Substitutions in a minibinder against a helix-turn-helix domain

The target was this helix-turn-helix protein domain: MPKRLDTSYHKRMLASRMEDPEFRAEYKRARREIDQVDSVVRQLDELREAAGLSKAELARRIGRDPSSIRRLFTAQANPELLLVASIAEDLDAEVRIVPRSTGRRRKAAA

The starting binder had 66 residues: GEDFEELEKQLKKLYEQAGELFGPDAKTMRILSKAEKVIDSSDSKISFSKLAIYYSLAVKELEKSQ

Here is the predicted structure of the unmutated complex.
Amino acid sequence: MPKRLDTSYHKRMLASRMEDPEFRAEYKRARREIDQVDSVVRQLDELREAAGLSKAELARRIGRDPSSIRRLFTAQANPELLLVASIAEDLDAEVRIVPRSTGRRRKAAA
Amino acid sequence: GEDFEELEKQLKKLYEQAGELFGPDAKTMRILSKAEKVIDSSDSKISFSKLAIYYSLAVKELEKSQ
């Protein structure tokens, strides 16, 4: 029978760190970084599905191991940027970097 | 320091617990990979704060699965 997740160390030693503004800022930055990678992978998976390709079929088209591609889309280790680009190319898509700010993005002051 | 070593042990414990409950999802795996890089880097001895961040992120992500 599986055990419940034990978070006692987090509660005892680390949860109060969220009261530190510097820790919170870095936590937020790290979370956004992780979310951005997850979003890219999810978008690639949606494109694969729209193309009617299995994960194994996609792997063969780009010369990659099928188990590595399945892990990317379901329980993924950190993907290489070249792998992301290879999948995007095969699916007739492009990777774009879009500035987040909505018009108050400033010039560097320093 | 010994705080860093204790947090490292807790990360390994967390990873094992996640494996026993479910396989970690893709986001959880990315968080754990970032923590592993902190442990393996030449800067790991001064980066307790970074490791604590990734541990806290992993706990929060795994709690969503509970």
């Amino acid at each position: 029978m599986p055990k419940r997740l034990d978070t006692s160390y987090h509660k005892r030693m680390l949860a109060s760190r969220m009261e530190d503004p510097e820790f919170r800022a870095e936590y937020k930055r790290a979370r956004r970084e992780i979310d951005q990678v997850d979003s890219v992978v999810r978008q690639l998976d949606e494109l694969r599905e729209a193309a009617g390709l299995s994960k194994a079929e996609l792997a063969r088209r780009i010369g990659r191991d099928p188990s590595s591609i399945r892990r990317l889309f379901t329980a993924q280790a950190n993907p290489e940027l070249l792998l992301v680009a290879s999948i995007a190319e095969d699916l007739d898509a492009e990777v774009r970097i879009v500035p987040r700010s909505t018009g108050r993005r400033r010039k560097a002051a320093a | 320091g010994e705080d860093f070593e204790e947090l490292e042990k807790q990360l390994k414990k967390l990873y094992e617990q996640a494996g026993e409950l479910f396989g970690p999802d893709a986001k959880t795996m990315r968080i754990l990979s970032k923590a592993e890089k902190v442990i393996d880097s030449s800067d790991s001895k001064i980066s307790f704060s970074k490791l604590a961040i990734y541990y806290s992120l992993a706990v929060k992500e795994l709690e969503k699965s509970q």

Binder helix 1 lay along the target's N-terminal stretch, around Leu5 and Tyr9. Helix 2 faced target Ile34, Asp35, Asp38 and the loop at Thr74, while helix 3 covered target His10, Phe23 and Tyr27. All structures and outcomes here were computed from models of the interface, not measured.

I53L, in helix 3, made a poorer predicted binder than the start. Binder Ile53 had rested on target Phe23, Glu26 and Tyr27, whereas leucine met Tyr27, Ala30, Arg31 and Ile34 in a shifted pose. Both side chains are hydrophobic and equal in size, so their branching probably mattered.

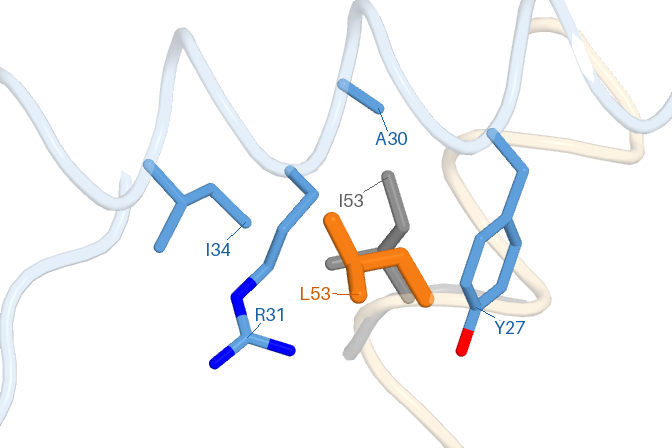
I53L with target Tyr27, Ala30, Arg31 and Ile34, the old binder overlaid on the new pose (old side chain gray, new orange, target blue). Each close-up shows one of several predicted models, with close polar atoms joined by dashes; the text goes by what most predictions agree on, which may be fewer bonds.

R30F/F48D/S56Q gave a far poorer predicted binder, with no reliable placement on the target. Binder Arg30 had formed a salt bridge with target Asp38, Phe48 had leaned on target Arg17, and Ser56 had hydrogen-bonded to target His10. Any of the three changes could have been responsible.

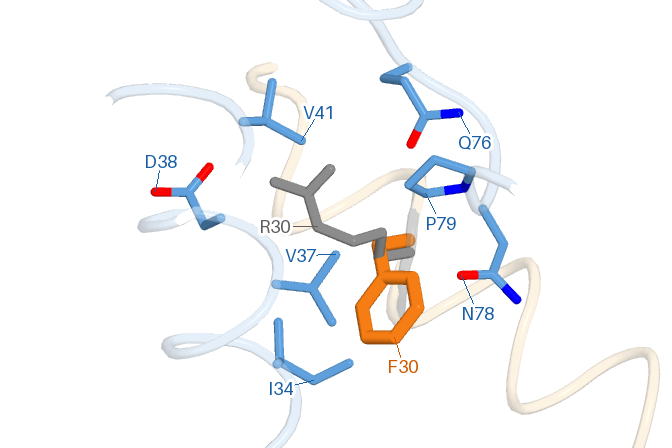
R30F overlaid on the earlier pose, near target Val37, Asp38 and Gln76.

Q10S/L21N/D25S left predicted binding about the same and was not kept. Binder Ser10 still met target Tyr9, but Asn21 only grazed the target's N-terminal residues, which leucine had packed against. Binder position 25 stayed marginal, and Glu6 gained a salt bridge to target Arg12.

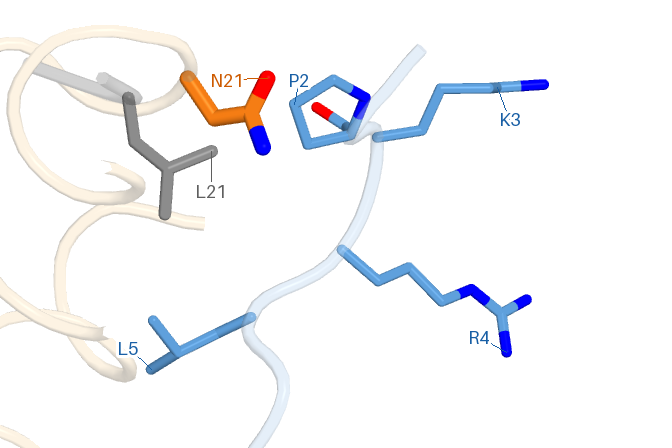
L21N beside target Pro2, Lys3, Arg4 and Leu5.

With L57P, the design became a much poorer predicted binder and could not be placed confidently. Binder Leu57 had nestled against target Tyr27, Ala30 and Arg31. Proline lacks the backbone NH that a helix uses for hydrogen bonding, so it likely distorted helix 3 as well as removing that packing.

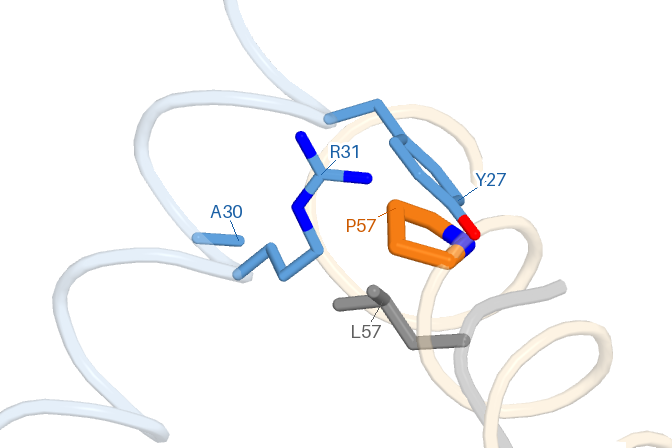
L57P overlaid on the earlier pose, with target Tyr27, Ala30 and Arg31.

The K13N/K27H/S49L mutant was a poorer predicted binder. Binder Leu49 gained packing against target Phe23, Glu26 and Tyr27, but replacing the lysines removed salt bridges to target Asp6 and Asp35. The pose moved, and binder Arg30 let go of target Asp38. These losses apparently outweighed the new hydrophobic contact.

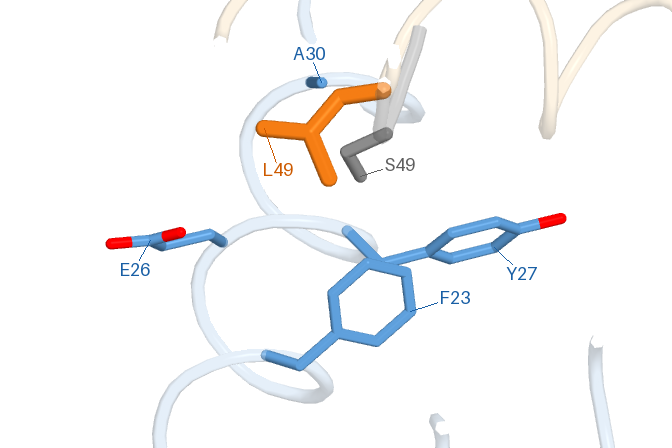
S49L with target Phe23, Glu26, Tyr27 and Ala30, the old binder overlaid on the new pose.

L7M, in helix 1, produced a far poorer predicted binder. Methionine kept leucine's contact with target Tyr9 and added Met13, but the binder shifted and its Lys27 lost target Ile34, Asp35 and Asp38. The longer side chain may have favored a position that suited helix 2 badly.

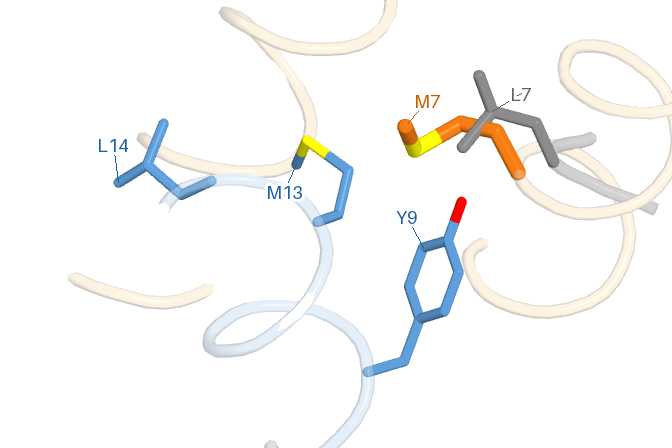
L7M beside target Tyr9, Met13 and Leu14.

L7F/R30W/K34R was also a far poorer predicted binder, without a dependable pose. It enlarged the residue facing target Tyr9, removed the charge paired with target Asp38, and altered the partner of target Glu33. Their separate effects could not be told apart.

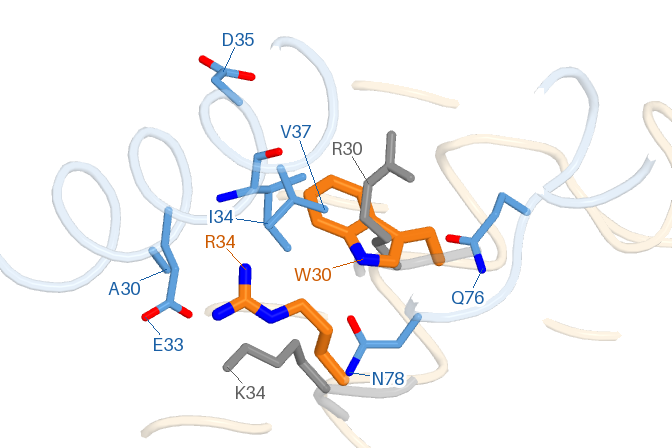
R30W and K34R overlaid on the earlier pose, near target Glu33, Ile34 and Val37.

K13E/F48M/Q66E yielded a much poorer predicted binder. Binder Met48 preserved the contact with target Arg17, but position 13 lost its salt bridge to target Asp6 and position 66 left target Leu5. Repulsion between the new Glu13 and that aspartate plausibly contributed.

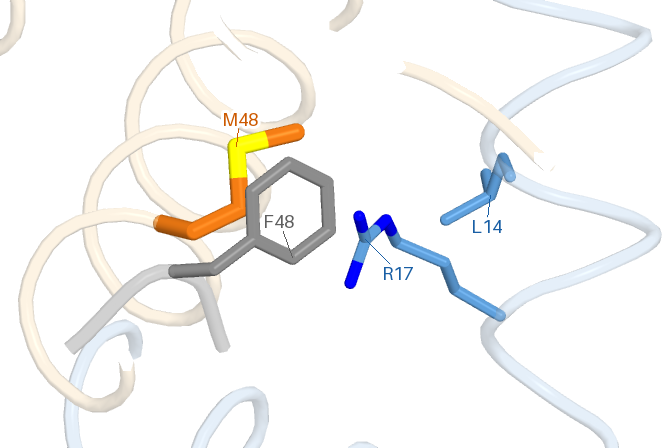
F48M beside target Leu14 and Arg17.

R30K, in helix 2, made a far poorer predicted binder despite conserving the charge. Arginine had engaged target Val37 and Asp38, while lysine lay against target Thr74 in a displaced pose. Binder Lys34 took over the bridge to target Asp38, but Lys27 lost target Ile34 and Asp35. Arginine's reach and broad guanidinium group seemed to matter beyond charge alone.

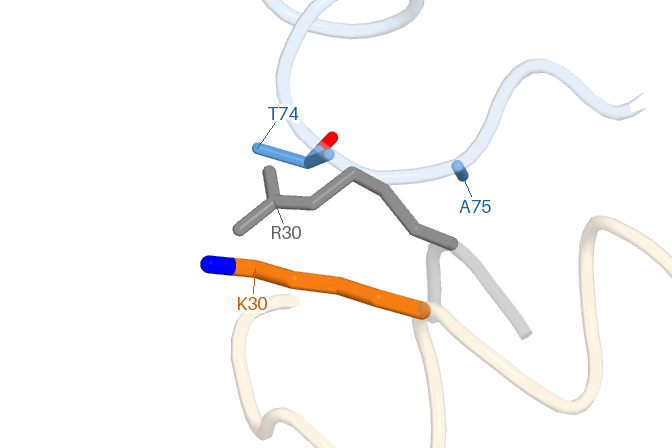
R30K with target Thr74 and Ala75, the old binder overlaid on the new pose.

A26D, at the start of helix 2, resulted in a much poorer predicted binder. Alanine's methyl group had sat against target Thr74, whereas aspartate only brushed target Ala75. Binder Lys27 also lost its bridge to target Asp35. A carboxylate was probably costly to shield from water here.

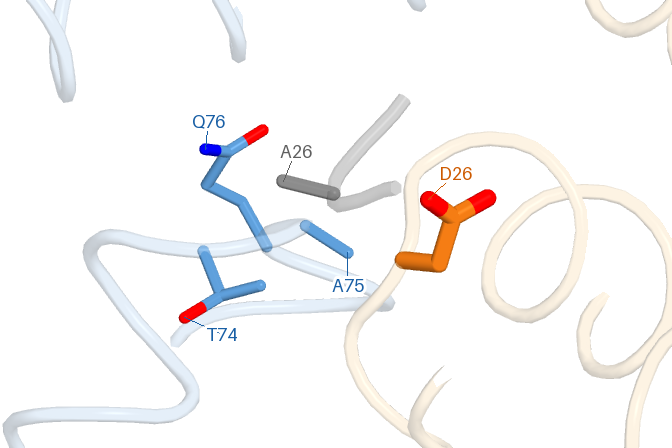
A26D beside target Thr74, Ala75 and Gln76.

D25S alone gave a better predicted binder and became the running best, so later mutants carried it. This loop residue went from skimming target Thr74 to having no stable contact. Elsewhere, binder Arg30 gained packing on target Gln76, and Lys34 on target Ile34, suggesting an indirect benefit. Q10S and L21N, singly or together, had apparently cancelled that benefit earlier.

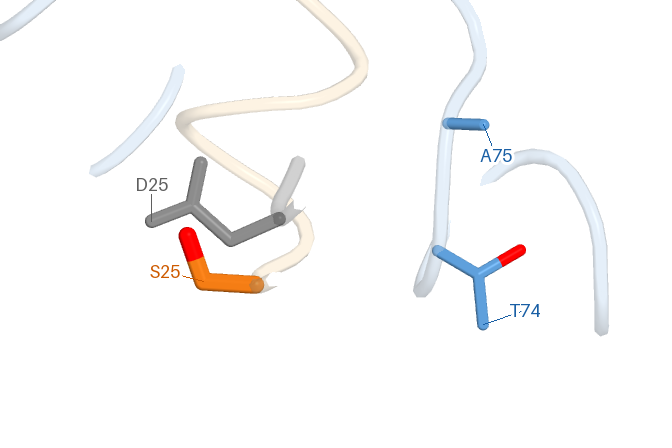
D25S near target Thr74 and Ala75.

Against the new running best, L62E was a far poorer predicted binder, with no trustworthy pose. Binder Leu62 had hardly reached target Leu5, so its contacts did not explain the result. The added charge may have disturbed the binder's own helix packing.

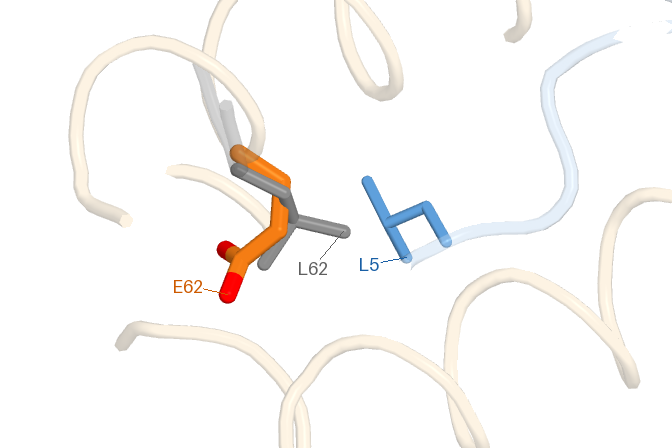
L62E overlaid on the earlier pose, with target Leu5.

K27E turned the running best into a much poorer predicted binder. The lysine had lain along target Ile34 and Asp38 and paired with Asp35, but glutamate kept only a glancing contact with Asp38. This acidic patch probably repelled it, and binder Arg30 lost target Gln76 too.

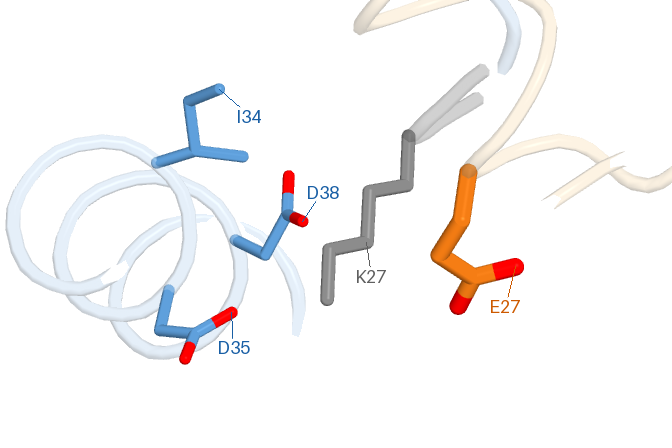
K27E facing target Ile34, Asp35 and Asp38.

Y55Q, in helix 3, led to a far poorer predicted binder. The tyrosine had packed against target Tyr9, His10 and Met13. Glutamine hydrogen-bonded to target His10 and Arg17, but the binder moved, separating its Lys13 from target Asp6 and its Ala26 from target Thr74. The new hydrogen bonds seemingly could not replace the aromatic surface.

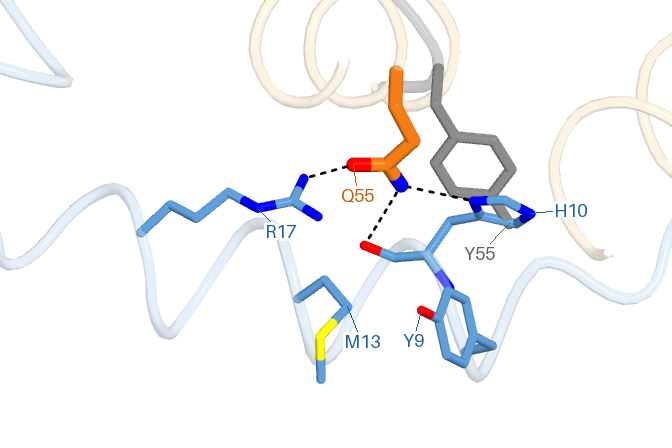
Y55Q among target Tyr9, His10, Met13 and Arg17.

The A26S mutant was a much poorer predicted binder. Packing against target Thr74 dwindled to a light touch, while binder Lys13 lost its bridge to target Asp6 and Lys27 left target Ile34. Together with A26D, this suggested that the spot tolerated polar side chains badly.

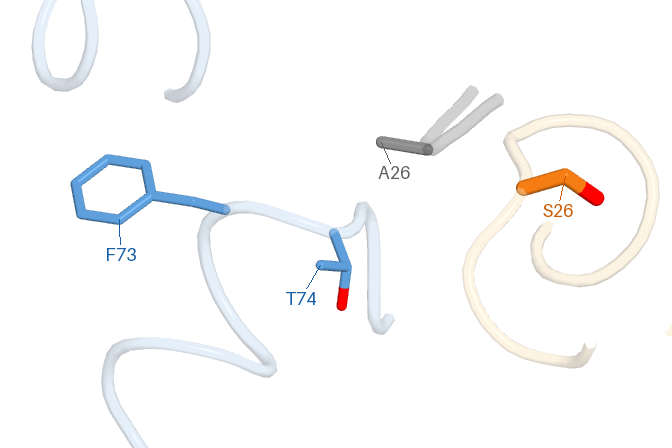
A26S beside target Phe73 and Thr74.

E16K/A26P/A52F made a better predicted binder and became the running best. Binder Ala52 had touched target Met13 and Phe23, and phenylalanine extended this to Tyr9, Leu14 and Arg17, apparently filling a largely hydrophobic hollow. Binder Pro26 kept the packing on target Thr74; proline is nonpolar and generally fits a helix's first turn better than later ones. Binder position 16 made no lasting target contact before or after. The added ring was a plausible source of the gain, but none of the three substitutions was tested alone.

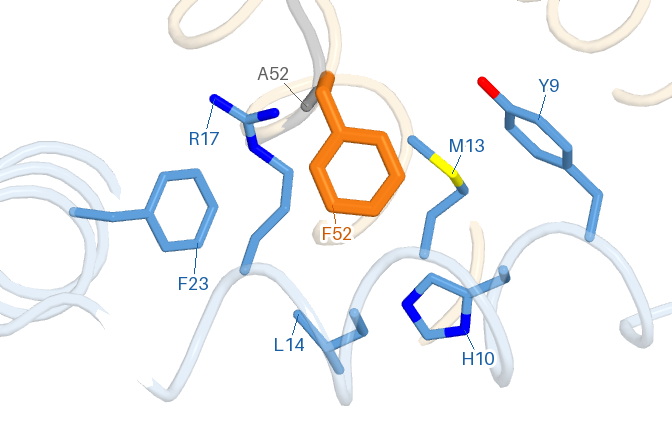
A52F among target Tyr9, Met13, Leu14, Arg17 and Phe23.

The best design overall carried E16K/D25S/A26P/A52F: GEDFEELEKQLKKLYKQAGELFGPSPKTMRILSKAEKVIDSSDSKISFSKLFIYYSLAVKELEKSQ

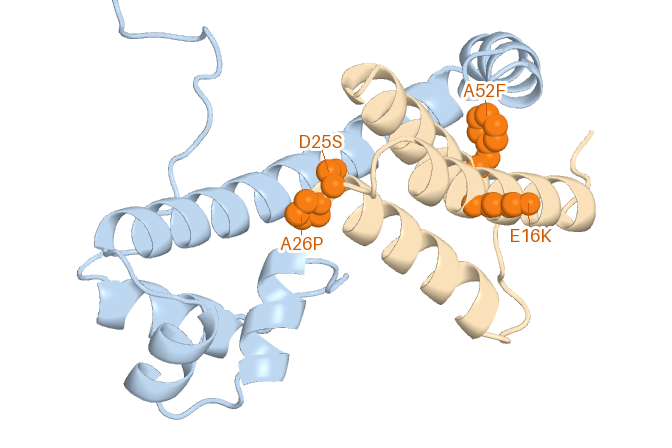
The final complex, with the target pale blue, the binder pale orange and side chains that differ from the start as orange spheres.

For this target, the predictions favored a closely fitted hydrophobic face on binder helix 3. Phe52 and Tyr55 lay against the target helix bearing Tyr9, Ile53 and Leu57 flanked target Tyr27, and Ser56 hydrogen-bonded to target His10 and Tyr27. On helix 1, they favored keeping leucine at position 7. They also favored positive side chains opposite the target's aspartates: Lys27 for Asp35, arginine specifically at 30 for Asp38 and, less certainly, Lys13 for Asp6. Near target Thr74, they preferred a compact nonpolar residue at binder position 26, preceded by serine rather than aspartate.

The predictions argued against polar residues at binder position 26, negative charge at 27 or 62, proline at 57 and losing the ring at 55. Even the conservative I53L, L7M and R30K moved the modelled pose and lowered predicted binding, so a new contact was best judged together with what it cost elsewhere.